Interviewer: The target is a TonB C-terminal domain-containing protein from Flavobacteriaceae.

Target sequence: MRNLIYILIITIFFSCNKKSGELDLCGLGVLKPYYLTGLDYKGGMYAIKEKYKQEYIPVKKGKNSGIVKIRFDVNCKGETGNFEFETYNLNYESTTINNSIVNQTVLIARKLNNWIPGTDDDNESINSFKFLAIKVINGEIKEILPK

Starting minibinder: NVPTVEELRKLFEENRTKAFFIRQVEKLAEEIEKASGEERKRVKGLYWLAADLMSKAIDSEDDQ

Both the structures and the binding changes come from computation, not measurement.

What happens to binding if we go with Gly45Trp in the binder?

Designer: Predicted binding gets much weaker. Gly45, on helix 3, only grazes the target's Tyr88 and Tyr92, and with tryptophan there is no reliable pose. There is probably too little room for a large side chain.

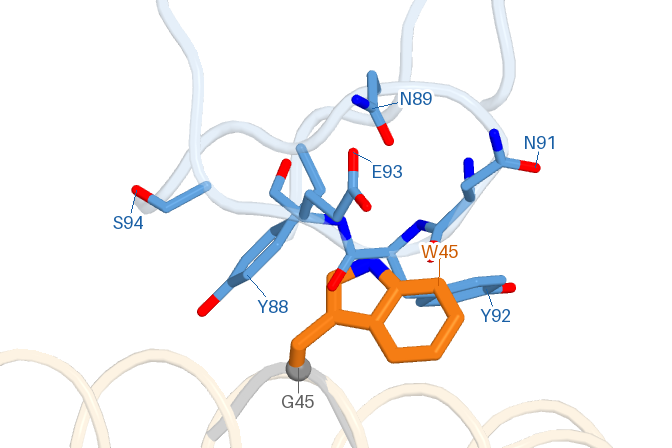
Gly45Trp overlaid on the earlier pose near target Tyr88 and Tyr92, with the old residue gray, the new one orange and target residues blue. Dashes in these pictures mark polar contacts in a single prediction; the text follows the consensus of the predictions, so the two can differ.

Interviewer: Could Ile22Leu cost the binder some of its grip?

Designer: Yes, the modelled grip loosens sharply. Ile22, on helix 2, rests against target Tyr35, while the leucine variant cannot be placed with confidence. Both are hydrophobic and equal in size, so where the side chain branches may matter.

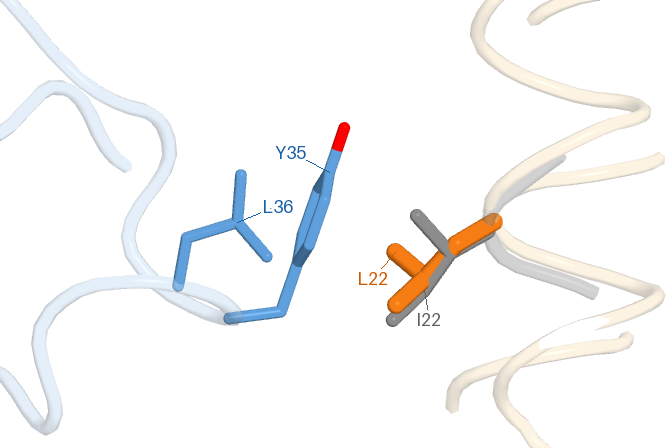
Ile22Leu overlaid on the earlier pose, beside target Tyr35 and Leu36.

Interviewer: Would Asp52Glu bind any differently from the baseline?

Designer: Yes, far more weakly in the prediction. Asp52, on helix 3, forms a salt bridge with target Lys69, hydrogen-bonds to Tyr92 and lies against Tyr92 and Leu145. Glutamate keeps the charge but yields no dependable pose, suggesting that these contacts need aspartate's shorter reach.

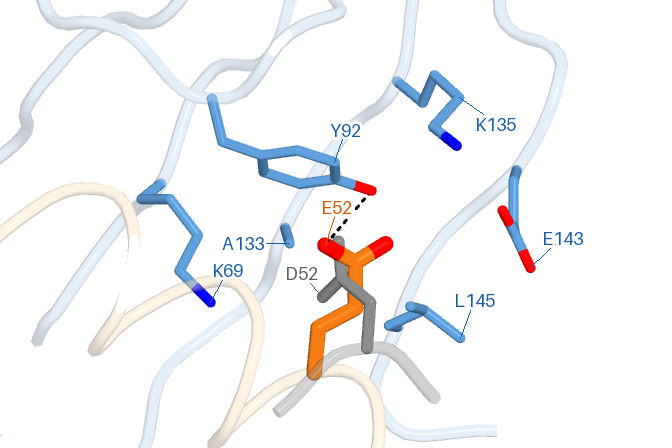
Asp52Glu among target Lys69, Tyr92 and Leu145.

Interviewer: What happens with Lys44Trp?

Designer: Computed binding drops steeply. Lys44, on helix 3, pairs with target Glu86, and the variant has no convincing pose. Losing the salt bridge or adding a bulky ring could be responsible.

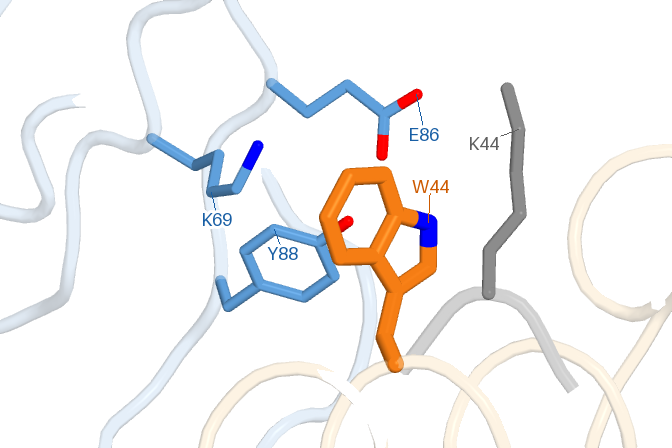
Lys44Trp near target Glu86 and Tyr88.

Interviewer: Could Gly45Phe/Trp48Asp/Asp52Trp loosen the grip?

Designer: Yes, the predicted loss is large. Trp48, on helix 3, nestles among the target's Lys69, Tyr88, Tyr92 and Phe131 and hydrogen-bonds to Glu86 and Tyr88. This variant removes that ring and the Asp52 charge while adding bulk at 45. No trustworthy pose remains, and I can't apportion the blame.

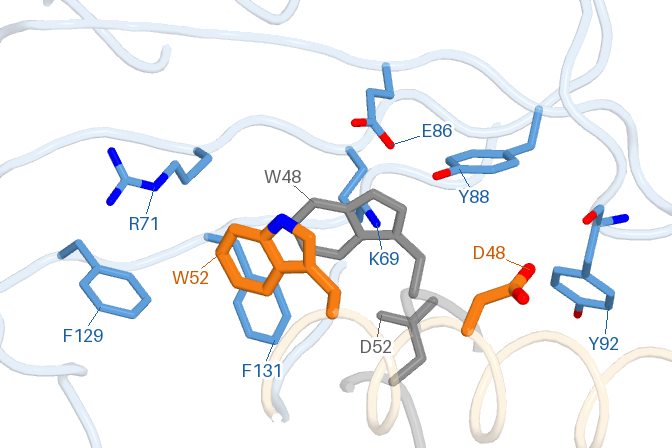
Trp48Asp and Asp52Trp with target Lys69, Tyr88, Tyr92 and Phe131.

Interviewer: Would Met54Phe/Ser55Trp/Lys56Tyr change binding?

Designer: Yes, it is expected to be far weaker. In the baseline, Met54 touches target Tyr35, Ser55 hydrogen-bonds to target Tyr34 and meets Pro146, and Lys56 pairs with target Glu143 beside Leu145. The aromatic replacements leave the pose uncertain, perhaps because together they crowd this stretch of helix 3.

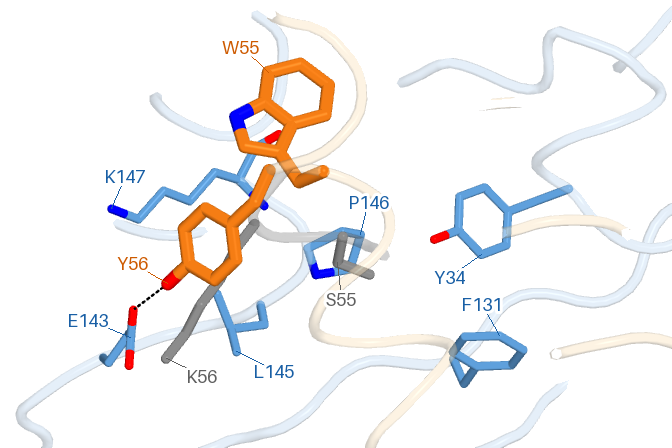
Ser55Trp and Lys56Tyr near target Tyr34, Glu143, Leu145 and Pro146.

Interviewer: What does Glu26Leu do to binding?

Designer: It greatly weakens predicted binding. Glu26, on helix 2, only brushes target Pro33 and Tyr35, yet the variant has no reliable pose. The contacts don't explain this.

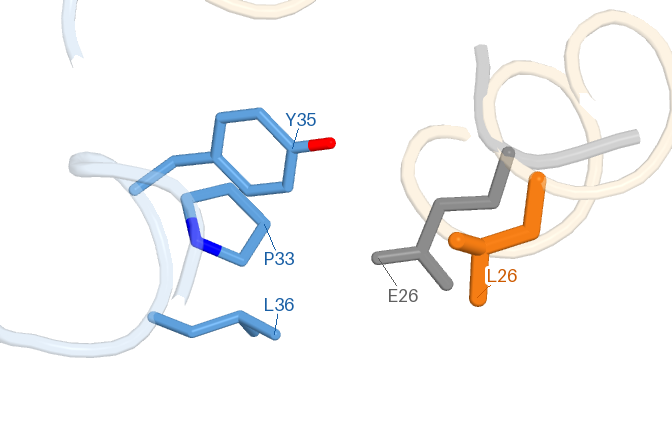
Glu26Leu beside target Pro33, Tyr35 and Leu36.

Interviewer: Could Glu26Asp cost some grip?

Designer: Yes, a great deal in the model, again without a credible pose. Negative charge alone evidently isn't enough here. Glutamate's length and polarity may both count.

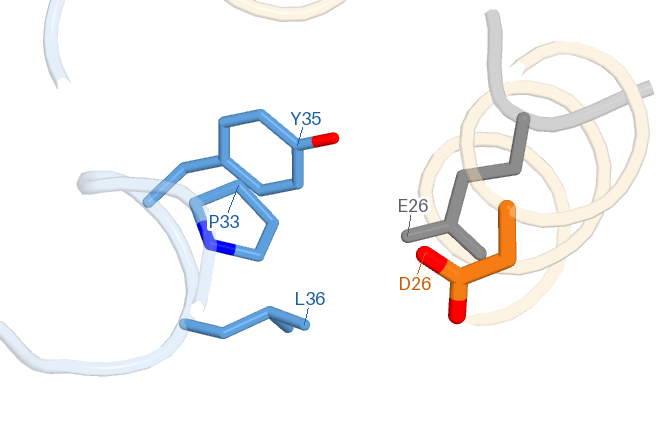
Glu26Asp beside target Pro33, Tyr35 and Leu36.

Interviewer: Would Tyr47Phe bind any differently?

Designer: No, predicted binding is essentially the same. On helix 3, a glancing contact with target Phe131 becomes proper packing. The pose also shifts, bringing binder Glu26 to target Arg2 and Ile5, and binder Ile32 to target Ile12, while Trp48 loses its hydrogen bond to target Tyr88. These changes may cancel out. The starting design remains the baseline.

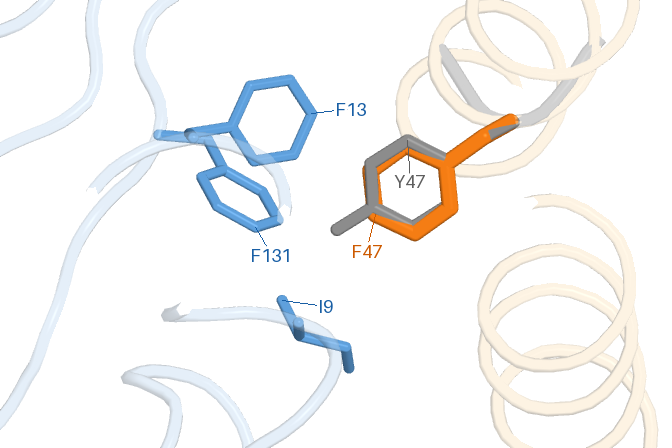
Tyr47Phe near target Ile9, Phe13 and Phe131, with the old binder overlaid on the new pose.

Interviewer: What happens if we go with Lys56Glu?

Designer: Predicted binding improves, and this becomes the baseline. Position 56 trades its salt bridge with target Glu143 for one with Lys135, still lying against Leu145. The new pairing may help, though it puts a negative charge near target Glu143, and binder Trp48 loses its hydrogen bond to target Tyr88.

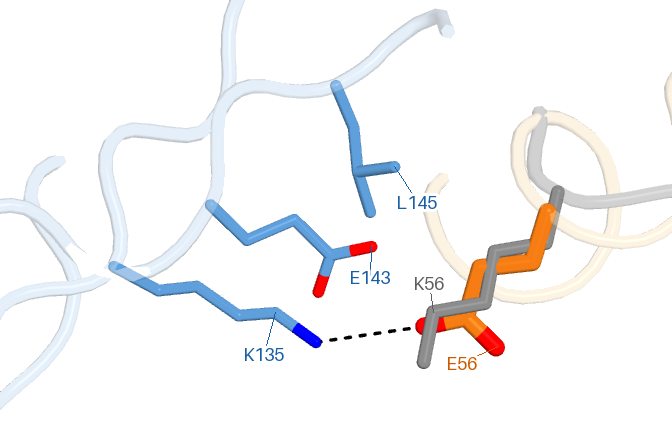
Lys56Glu with target Lys135, Glu143 and Leu145.

Interviewer: Could Ile22Val/Trp48His/Ser55Ala cost the binder some grip?

Designer: No, the modelled grip tightens, and all three carry forward. Val22, branched near the backbone like isoleucine, stays on target Tyr35. His48 fits a smaller ring among target Lys69, Tyr88, Tyr92 and Phe131, without the hydrogen bond to Glu86. Ala55 keeps target Pro146 but gives up the bond to Tyr34.

Elsewhere, binder Lys18 gains a hydrogen bond to the backbone of target Tyr35, Asp52 settles against target Lys69, and Tyr47 takes over from Ala51 against target Phe131. Smaller side chains may let the helices seat better, but no single mutation can take the credit.

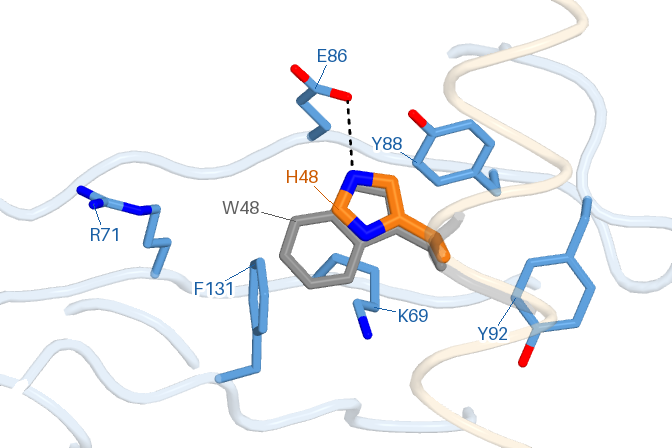
Trp48His among target Lys69, Glu86, Tyr88, Tyr92 and Phe131.

Interviewer: Would Ala51Leu bind differently from this baseline?

Designer: Yes, more strongly by prediction, so it is kept. Ala51, on helix 3, hardly reaches target Lys69, whereas leucine lies against target Tyr35 and Phe131, probably filling a hydrophobic gap between the rings. Binder Val25 also meets target Tyr35, while Asp52 loses its packing against target Lys69 but keeps the salt bridge.

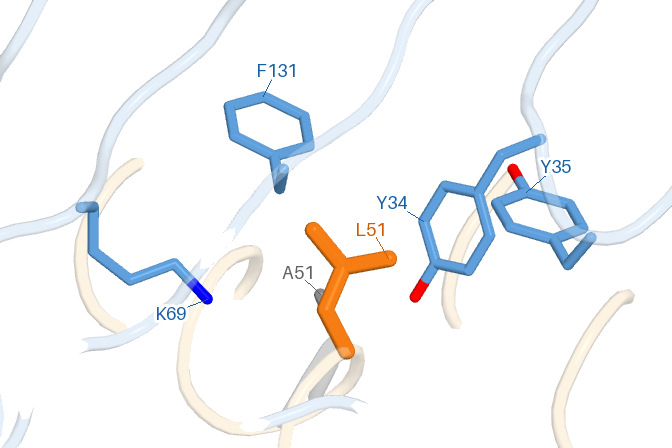
Ala51Leu with target Tyr35, Lys69 and Phe131.

Interviewer: What happens with the reversal, Glu56Lys?

Designer: Nothing really; computed binding is roughly unchanged, so Glu56 stays. Lysine restores the salt bridge to target Glu143, and both residues touch Leu145. In this baseline Glu56 no longer pairs with target Lys135, which may be why its advantage has gone.

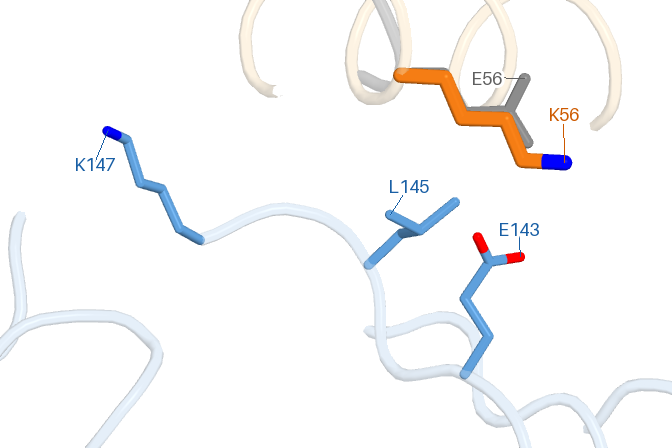
Glu56Lys near target Glu143, Leu145 and Lys147.

Interviewer: Could Glu26Phe/Gly45Leu/Asp52Arg loosen the grip?

Designer: Yes, the predicted grip is far looser, and the binder sits differently. Position 26 leaves target Tyr35, which Glu26 rests against in this baseline, for the patch around target Tyr92, Ala133 and Leu145. Arg52 lands on target Tyr35, and Leu45 has no lasting contact. Repulsion between arginine and target Lys69 could contribute, but all three positions have already proved sensitive alone.

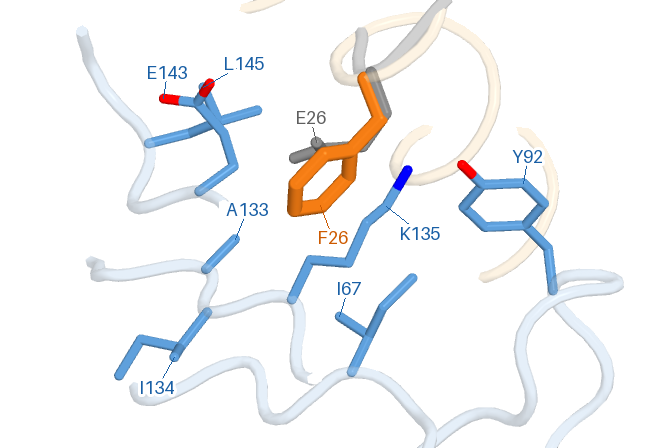
Glu26Phe near target Ile67, Tyr92, Ala133 and Leu145, with the old binder overlaid on the new pose.

Interviewer: Would Asp59Ala make a difference to binding?

Designer: Essentially none is predicted, and Asp59 stays. Alanine loses a hydrogen bond to the backbone of target Lys147 but still touches that residue, so this bond from helix 3 seems dispensable.

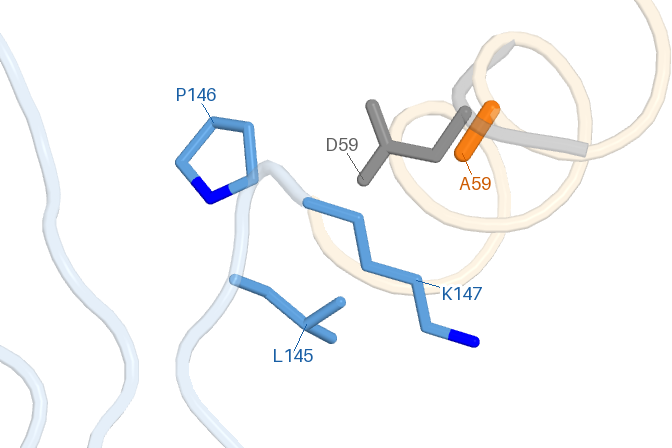
Asp59Ala beside target Pro146 and Lys147.

Interviewer: What happens if we go with Phe21Met?

Designer: Modelled binding is about the same, so the baseline stands. Neither side chain at this helix 2 position makes persistent contact with the target.

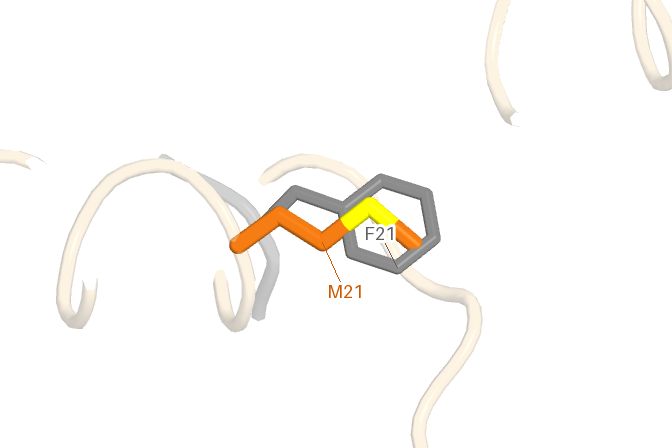
Phe21Met, with no target residue close enough to show.

Interviewer: Could Arg40Lys cost any grip?

Designer: No, the expected grip stays as before, and Arg40 is retained. The swap preserves the charge at a helix 3 position where neither residue consistently reaches the target.

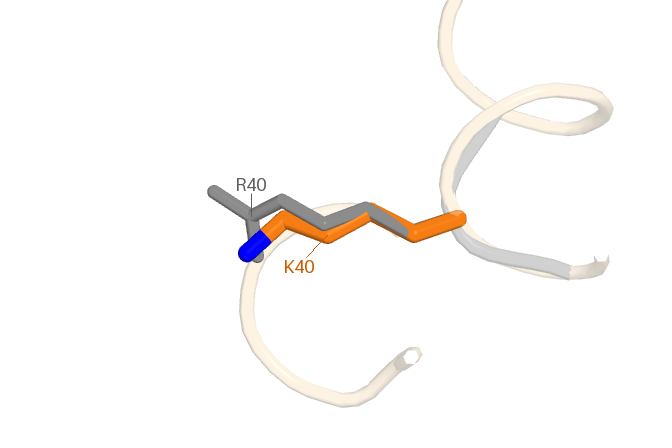
Arg40Lys, with no target residue close enough to show.

Interviewer: Which design comes out best overall?

Designer: The one carrying Ile22Val/Trp48His/Ala51Leu/Ser55Ala/Lys56Glu. It is predicted to bind far better than the start, with a confidently modelled interface.

Final sequence: NVPTVEELRKLFEENRTKAFFVRQVEKLAEEIEKASGEERKRVKGLYHLALDLMAEAIDSEDDQ

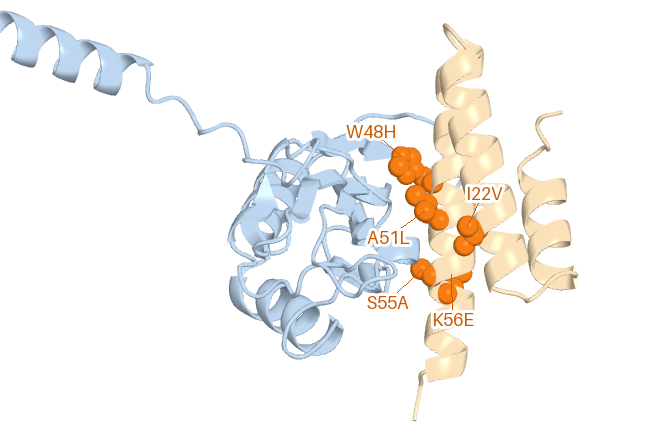
The final complex, with the target pale blue, the binder pale orange and the mutated side chains as orange spheres.

Interviewer: What does this target want from a binder?

Designer: The predictions favor closely fitted side chains against its aromatic residues. On binder helix 3, that means a ring at 48 among target Tyr88, Tyr92 and Phe131, and leucine at 51 spanning target Tyr35 and Phe131, supported by binder Tyr47, Leu49 and Met54. On helix 2, Val22, Val25 and Glu26 gather around target Tyr35, while binder Lys18 hydrogen-bonds to its backbone.

They also favor a short acid at 52 for target Lys69 and Tyr92, and lysine at 44 for target Glu86. The binder's smaller Val22, His48 and Ala55 help as a set. In the final design, position 56 accepts either charge, 59 tolerates alanine, and 21 and 40 allow conservative swaps.

The predictions argue against bulk at 45, tryptophan at 44, leucine at 22, a run of aromatics at 54 to 56, and replacing Glu26 or Asp52, even with the other acid.